Biochemist: The target is the divalent-cation tolerance protein CutA from an Opitutae bacterium: MENEIVMACTTFSNKEKAFECCRELVREQLVACAQVTGPITSSFLWDGEFCEEMEWKVEMKASIEKIGEVENAVMQLHEYELPQWVTWKVSASPEYGSWVNSGN

The starting binder is a nanobody, numbered sequentially rather than by an antibody scheme: QVQLAESGGGLVQPGGSLRLSCSASGGDLGGVIFGWYRQAPGKQRELVASIFWGINGFTNYADSVKGRFTISRDNVEKRVYLEMNNLKPEDTAVYYCNAKINYENYWGQGTQVTVSS

Computed backbone of the complex, before any changes:
Amino acid sequence: MENEIVMACTTFSNKEKAFECCRELVREQLVACAQVTGPITSSFLWDGEFCEEMEWKVEMKASIEKIGEVENAVMQLHEYELPQWVTWKVSASPEYGSWVNSGN
Amino acid sequence: QVQLAESGGGLVQPGGSLRLSCSASGGDLGGVIFGWYRQAPGKQRELVASIFWGINGFTNYADSVKGRFTISRDNVEKRVYLEMNNLKPEDTAVYYCNAKINYENYWGQGTQVTVSS
Repeated sequence: MENEIVMACTTFSNKEKAFECCRELVREQLVACAQVTGPITSSFLWDGEFCEEMEWKVEMKASIEKIGEVENAVMQLHEYELPQWVTWKVSASPEYGSWVNSGN
Repeated sequence: QVQLAESGGGLVQPGGSLRLSCSASGGDLGGVIFGWYRQAPGKQRELVASIFWGINGFTNYADSVKGRFTISRDNVEKRVYLEMNNLKPEDTAVYYCNAKINYENYWGQGTQVTVSS
């Protein structure tokens, strides 16, 4: 259990918004690490219409304790009406998991 | 349960200023998003400004109020403020304090701001 952390993922249509999200989450000490990947192409259906959008993906590592606060902060920072918010619990290496769970 | 109470509304001339205050009580406020929303007659409630209750407290503003309104907080008194400067008639509305915790919203009862000659 001490090595269990939460990964979280969201996407932005704007590179600068993705960077802002990462900076604010780290500065608030809500996540141990946040990473931007992009550009990516997202394919989805919205209101029955096929959509392709260029986006930037933000991946985060946070403790189980803080993930609720992280979600709150991300929703405040987000530009979309229905932003992606996907989390999953993972095992980390002992030292890395300890670092994430200690709040740095 | 977070409980919210607003104050500071009133009648003001165009170009004037007001400061709204919202007291928050109940629970730990860490990680809560506090905001000011407004609703003019016949219109939908819209976000004016928000602040994250954390170490630094990042903020967001509606485009229509950027540069004129400032949201801030007092961690000790557990208060959130909205300083409204250079007020315009279109700023007339009932202003509501909001606290967002996960997917739940908590609202104050609102305070009227009227901007007219």

How does it sit?

Structural biologist: Every structure and binding effect here is predicted, and none is measured. The nanobody lies across two helical stretches of the target. In its CDR2, F52 rests against the target's E28, L30 and A73, and F58 against E24, E28, A73, Q76 and L77. The backbone of binder residues I55, N56 and G57 hydrogen-bonds to the target's E28.

In CDR1, I33 touches the target's N72 and Q76, while the G31 backbone bonds to E69 and N72. The binder's S50 and framework N60 both bond to the target's Q76. From CDR3, the K100 backbone bonds to the target's N72, and Y103 meets its E71.

Biochemist: Every change is in the binder, and each trial builds on the running best. What do S50->R and I101->L do in trial 1?

Structural biologist: Predicted binding is reduced. S50 in CDR2 hydrogen-bonds to the target's Q76, while I101 in CDR3 only grazes N72. A long arginine may not fit where serine does, but the variant has no reliable placement, and either change could be responsible. The starting design stays.

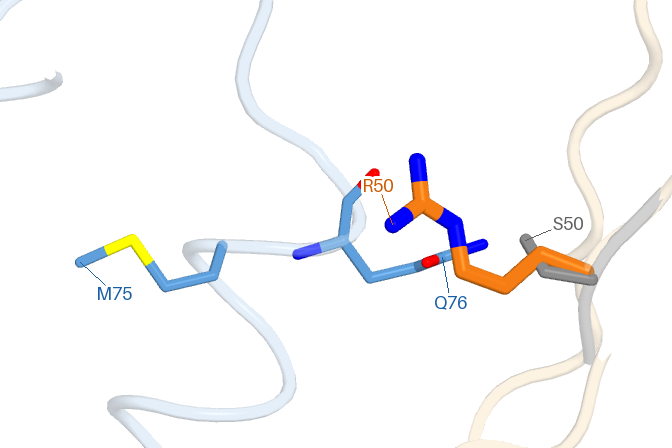
S50->R near the target's M75 and Q76, overlaid on the earlier pose, with the old side chain gray, the new one orange and target residues blue. The close-ups each come from a single predicted structure, whose polar contacts are dashed; the text follows the consensus of the predictions, so the two can differ.

Biochemist: Trial 2 pairs I51->L with F58->W, both in CDR2.

Structural biologist: The pair is expected to hurt. I51 hardly reaches the target's Q76, but F58 nestles between the two helices, where tryptophan's larger ring could be hard to accommodate. That is only an inference, since both residues change and the new contacts are uncertain.

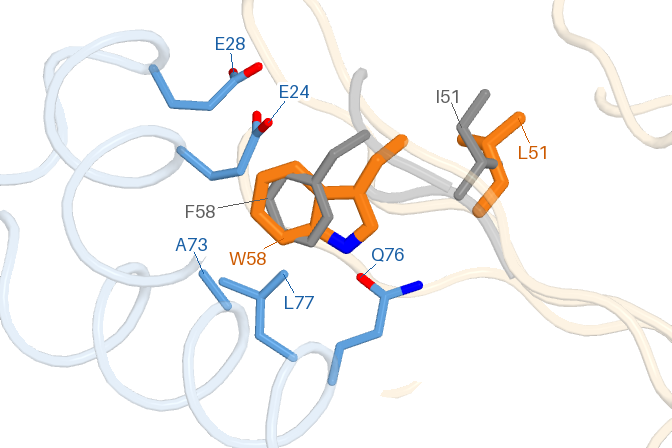
F58->W and I51->L with the target's E24, E28, A73, Q76 and L77.

Biochemist: What about I33->L alone, in trial 3?

Structural biologist: It makes the nanobody less likely to bind, by the model. Isoleucine lies against the target's N72 and Q76, and with leucine no dependable arrangement emerges. The two are equal in size, but leucine branches farther from the backbone, so shape probably matters here.

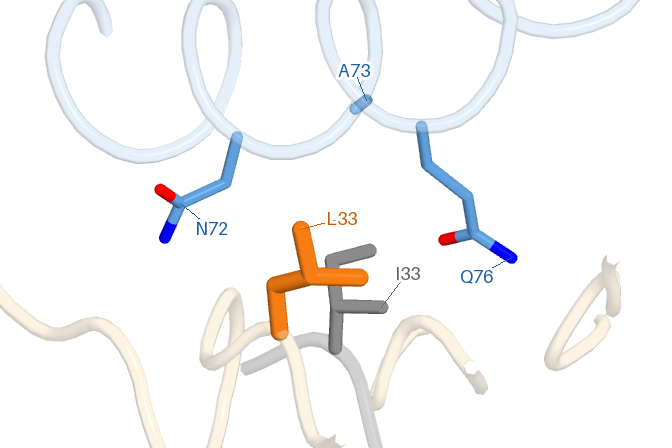
I33->L beside the target's N72, A73 and Q76.

Biochemist: Trial 4 adds a hydroxyl with F52->Y.

Structural biologist: That is predicted to destabilize the complex. The phenylalanine ring sits against the target's L30, A73 and E28, a partly greasy patch. A hydroxyl there might lack room or a hydrogen-bond partner, though the variant's position is too uncertain to tell.

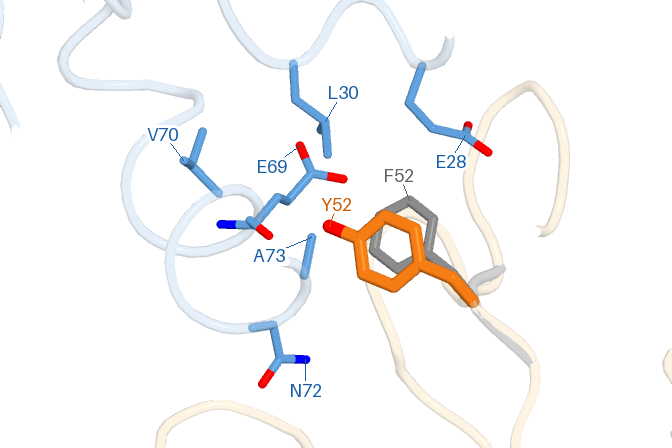
F52->Y overlaid on the earlier pose, near the target's E28, L30 and A73.

Biochemist: And I33->V in trial 5?

Structural biologist: Predicted binding is improved, and this becomes the running best. Valine keeps the contacts with the target's N72 and Q76. The binder's S50 now also nestles against Q76, while its G31 loses the backbone bond to E69. Valine branches next to the backbone like isoleucine but is one carbon smaller, which may let the surfaces settle together. That would also fit the leucine result.

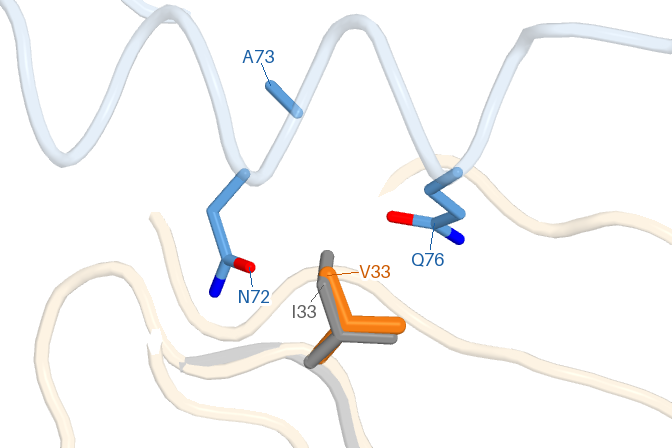
I33->V beside the target's N72, A73 and Q76.

Biochemist: Trial 6 combines I55->T in CDR2 with Y103->E in CDR3.

Structural biologist: Together they are expected to hurt. Threonine keeps the backbone bond and contact with the target's E28 but loses Q29. Glutamate gives up tyrosine's hydrogen bond and packing with the target's E71, plausibly because like charges repel. The binder's N56 also loses its bond to the target's R27 backbone. New contacts from the binder's N56 and F58 to E28 apparently don't compensate, and the V33 design stays.

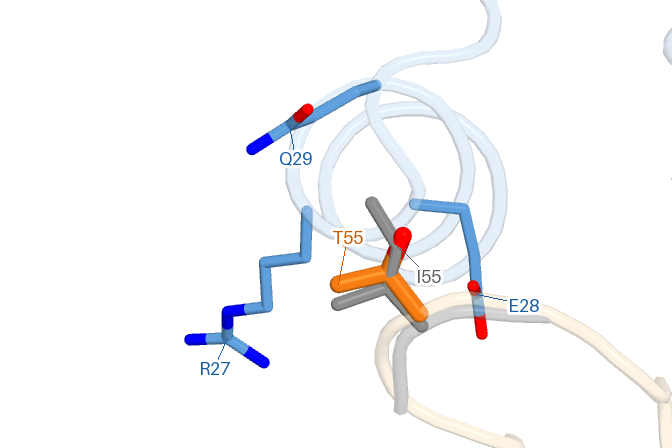
I55->T beside the target's R27, E28 and Q29.

Biochemist: Trial 7 changes CDR2 with F52->L, I55->V and N56->Y.

Structural biologist: Predicted binding is greatly reduced. Leucine removes the ring beside the target's L30 and A73, valine shortens the side chain touching E28 and Q29, and tyrosine replaces the amide bonded to the R27 backbone. Without a trustworthy placement, these effects can't be separated.

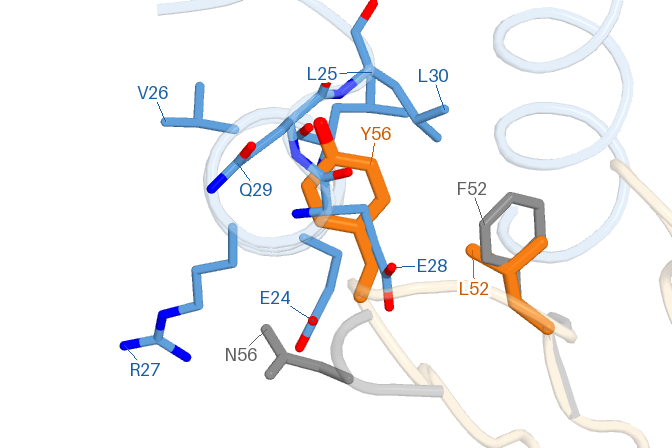
F52->L and N56->Y overlaid on the earlier pose, near the target's R27, E28, Q29 and L30.

Biochemist: How do V33->L and I51->T fare in trial 8?

Structural biologist: The variant is much less likely to bind, by the model, and its contacts are unresolved. Leucine again replaces a beta-branched residue facing the target's N72 and Q76, echoing trial 3. I51 only brushes Q76, but a polar threonine could disturb the nanobody's own packing.

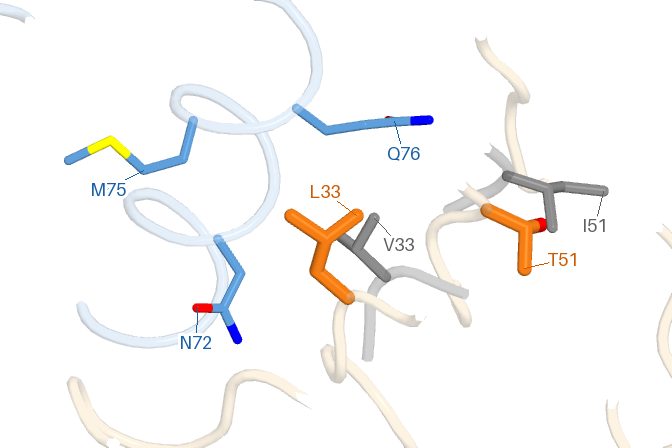
V33->L and I51->T with the target's N72, M75 and Q76.

Biochemist: Trial 9 replaces glycines, with G31->M in CDR1 and G54->P in CDR2.

Structural biologist: These are predicted to destabilize the complex severely. The G31 backbone bonds to the target's N72, and G54 skims E28. Methionine adds bulk and proline restricts the backbone, so either might reshape a loop. No clear binding arrangement remains to show which.

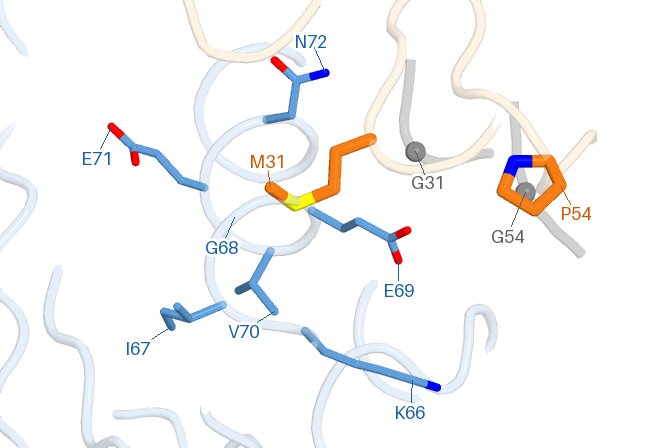
G31->M and G54->P overlaid on the earlier pose, near the target's K66 through N72.

Biochemist: What does G31->H do by itself in trial 10?

Structural biologist: It is expected to hurt badly, and the nanobody can no longer be placed with confidence. Glycine's bond to the target's N72 needs no side chain, so I infer that the loop relies on its small size or backbone freedom to get close.

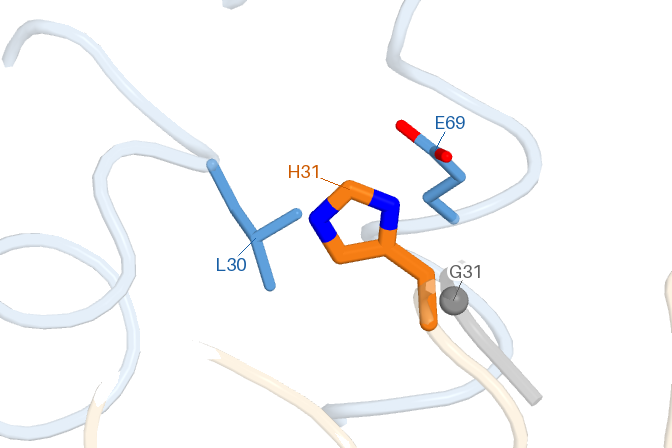
G31->H beside the target's L30 and E69.

Biochemist: Trial 11 brings G31->L, V33->D and F52->N.

Structural biologist: Predicted binding is sharply reduced. Leucine adds bulk at the backbone link to the target's N72. Aspartate puts a charge where valine meets N72 and Q76, on an already acidic face, and asparagine removes the ring covering the target's L30 and A73. Any could contribute, as the new contacts are unknown.

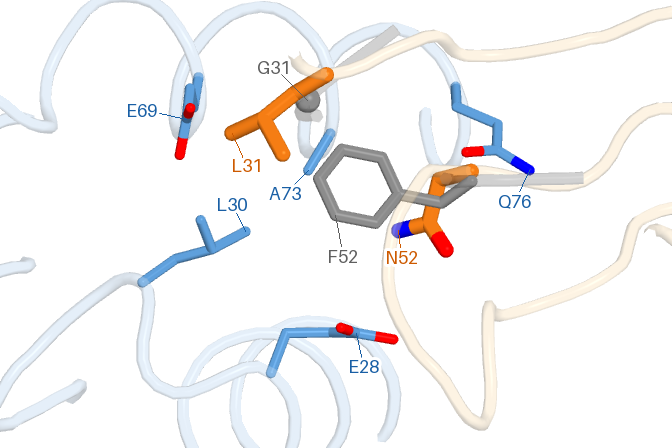
F52->N and G31->L overlaid on the earlier pose, near the target's E28, L30, E69 and A73.

Biochemist: In trial 12, F58->Y comes with K100->R and N102->R in CDR3.

Structural biologist: The model makes this variant far less likely to bind. In the running best, F58 lies between the helices and bonds through its backbone to the target's Q76, while K100 and N102 use their backbones to bond to N72. Arginines might seem suited to an acidic surface, but neither original contact is a salt bridge. With no settled placement, their effect can't be distinguished from the added hydroxyl's.

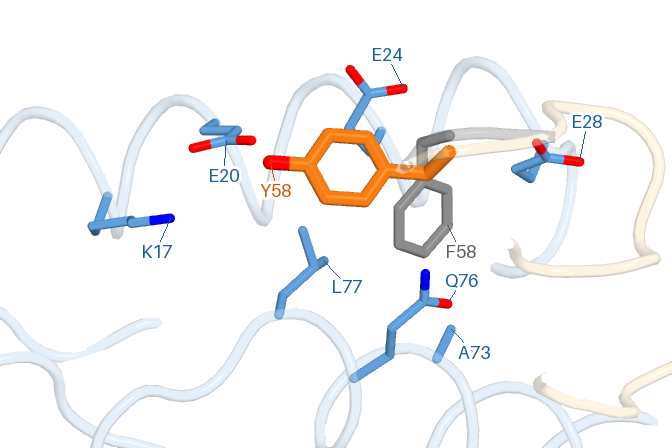
F58->Y overlaid on the earlier pose, near the target's E24, E28, A73, Q76 and L77.

Biochemist: Trial 13 has F52->V, F58->N and K100->Y.

Structural biologist: A large destabilization of the complex is predicted, with no credible binding position. Both rings around the target's A73 give way to smaller side chains, probably leaving L30 and L77 poorly covered. Tyrosine might also shift the backbone that bonds to the target's N72.

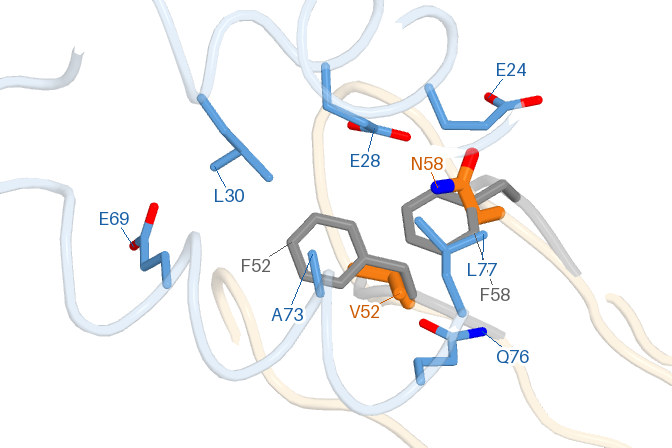
F58->N and F52->V overlaid on the earlier pose, near the target's E28, L30, A73 and L77.

Biochemist: What happens with V33->I, F52->L and N56->Y in trial 14?

Structural biologist: They are expected to hurt considerably. Isoleucine undoes the earlier gain beside the target's N72 and Q76. The other changes repeat part of trial 7, removing the ring near the target's L30 and the amide bonded to R27. The new contacts are again unresolved, so no single cause is established.

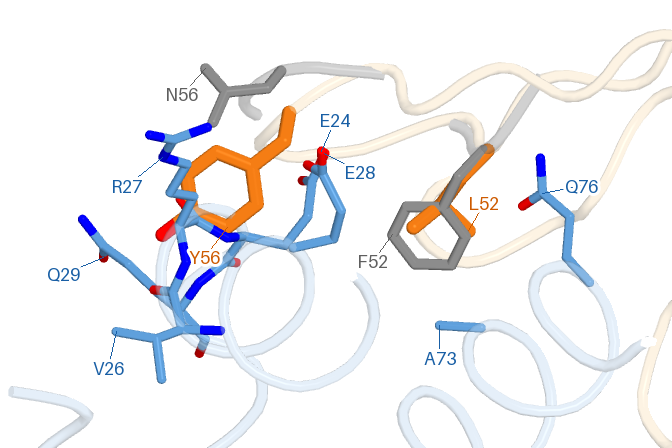
F52->L and N56->Y overlaid on the earlier pose, near the target's R27, E28, Q29 and A73.

Biochemist: Trial 15 joins G31->K and F58->T.

Structural biologist: Predicted binding is much reduced, and the nanobody's position becomes uncertain. Lysine could in principle pair with the target's E69, but it adds bulk where histidine alone is already unfavorable. Threonine probably can't span the target's surface from E24 to L77 as phenylalanine does. The V33 design remains the running best.

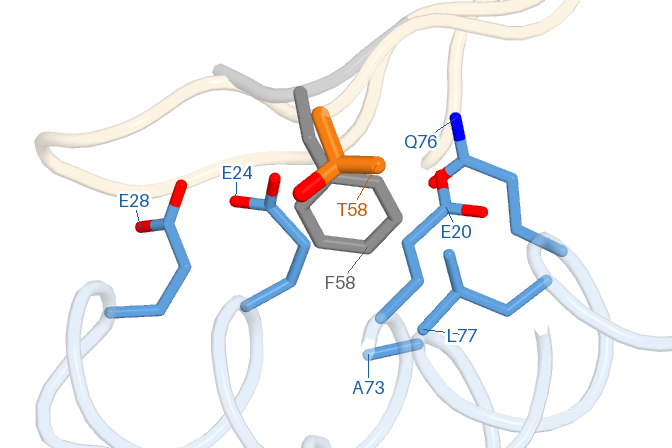
F58->T overlaid on the earlier pose, near the target's E24, E28, A73, Q76 and L77.

Biochemist: Trial 16 takes G30->S in CDR1 with I55->L and N56->Y.

Structural biologist: This variant is more likely to bind, by the model, and becomes the running best. Serine, like glycine, only grazes the target's E69, and leucine preserves isoleucine's contacts with E28 and Q29. Tyrosine keeps the backbone bond to E28 and trades the hydrogen bond to R27 for packing against it.

An aromatic ring suits arginine's long, flat-ended side chain, though no change can take sole credit. Since Y56 is tolerated here, F52->L becomes the stronger suspect in trials 7 and 14.

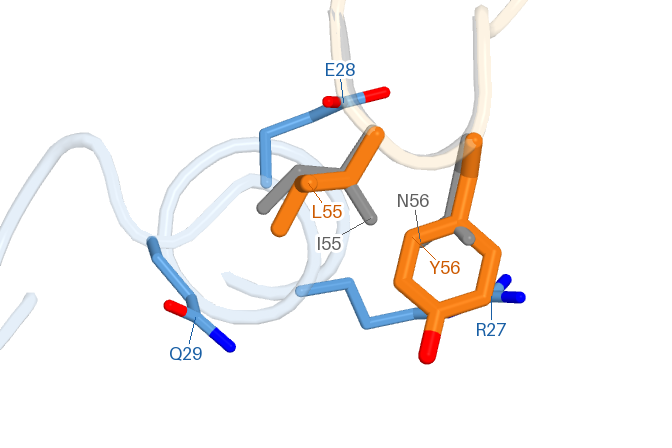
I55->L and N56->Y beside the target's R27, E28 and Q29.

Biochemist: Trial 17 changes CDR3 with I101->F and E104->V.

Structural biologist: The pair is predicted to stabilize the complex, and both carry forward. Where isoleucine just brushes the target's N72, phenylalanine lies against G68, E69 and N72. Glycine leaves an open spot on that helix, which may suit a flat ring. Neither residue at binder position 104 holds a lasting contact, but removing a negative charge near an acidic target could also help.

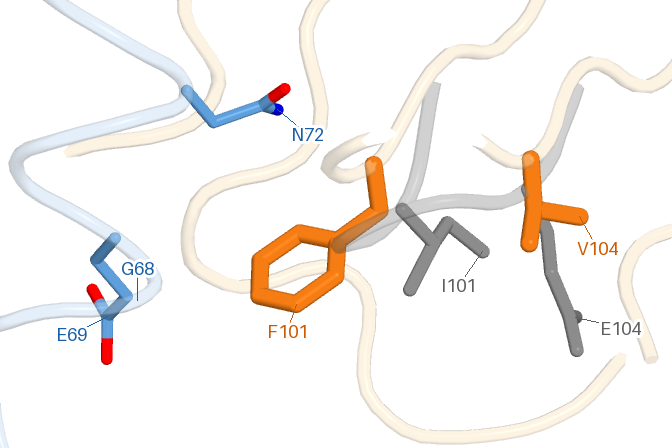
I101->F and E104->V with the target's G68, E69 and N72.

Biochemist: And F58->T on its own, in trial 18?

Structural biologist: The nanobody is far less likely to bind, by the model, so the running best stays. Phenylalanine covers the target's E24, E28, A73, Q76 and L77, whereas the threonine variant finds no reliable seat. This isolates the change and suggests that a small polar side chain can't replace the ring's broad contact.

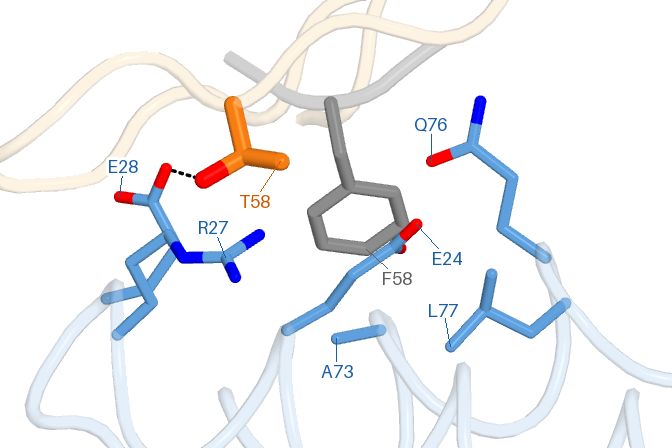
F58->T beside the target's E24, R27, E28, A73, Q76 and L77.

Biochemist: Which design is best overall?

Structural biologist: The one from trial 17, carrying G30->S, I33->V, I55->L, N56->Y, I101->F and E104->V. Its predicted binding is greatly improved over the start, although confidence in the interface is only moderate.

Its sequence is: QVQLAESGGGLVQPGGSLRLSCSASGGDLSGVVFGWYRQAPGKQRELVASIFWGLYGFTNYADSVKGRFTISRDNVEKRVYLEMNNLKPEDTAVYYCNAKFNYVNYWGQGTQVTVSS

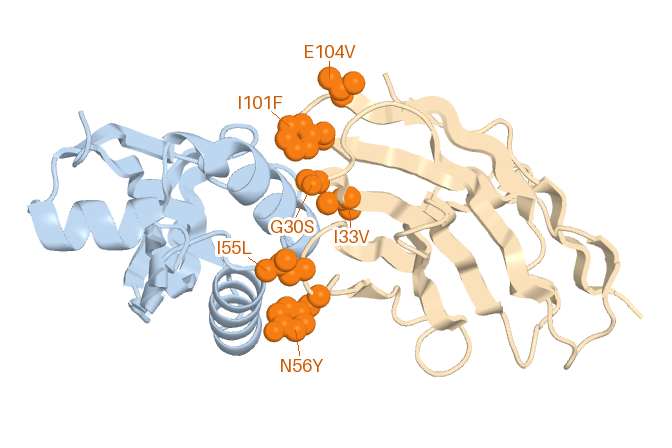
The whole final complex, with the target pale blue, the binder pale orange and side chains that differ from the start as orange spheres.

Biochemist: So what does this target want from a binder?

Structural biologist: The predictions favor phenylalanines at binder positions 52 and 58, covering the target's L30, A73 and L77, with glycine at 31 and a small, beta-branched valine at 33 near the target's N72. Hydrogen bonds surround that core. The binder's backbone at 55 through 57 holds the target's E28, its backbone at 31, 100 and 102 holds N72, and its S50 and N60 meet Q76.

At the edges, the favored design has L55 against the target's Q29, Y56 against R27, F101 over G68 and Y103 against E71, though the support for these comes from combined changes.

The clearest things to avoid are histidine at binder position 31, leucine at 33, tyrosine at 52 and threonine at 58. Combined changes also argue against other bulky residues at 31, other replacements for F52 or F58, and an acid facing the target's E71. Acidic as this surface is, the predictions favor close-fitting hydrophobic and aromatic side chains, and no variant with added positive charge comes out ahead.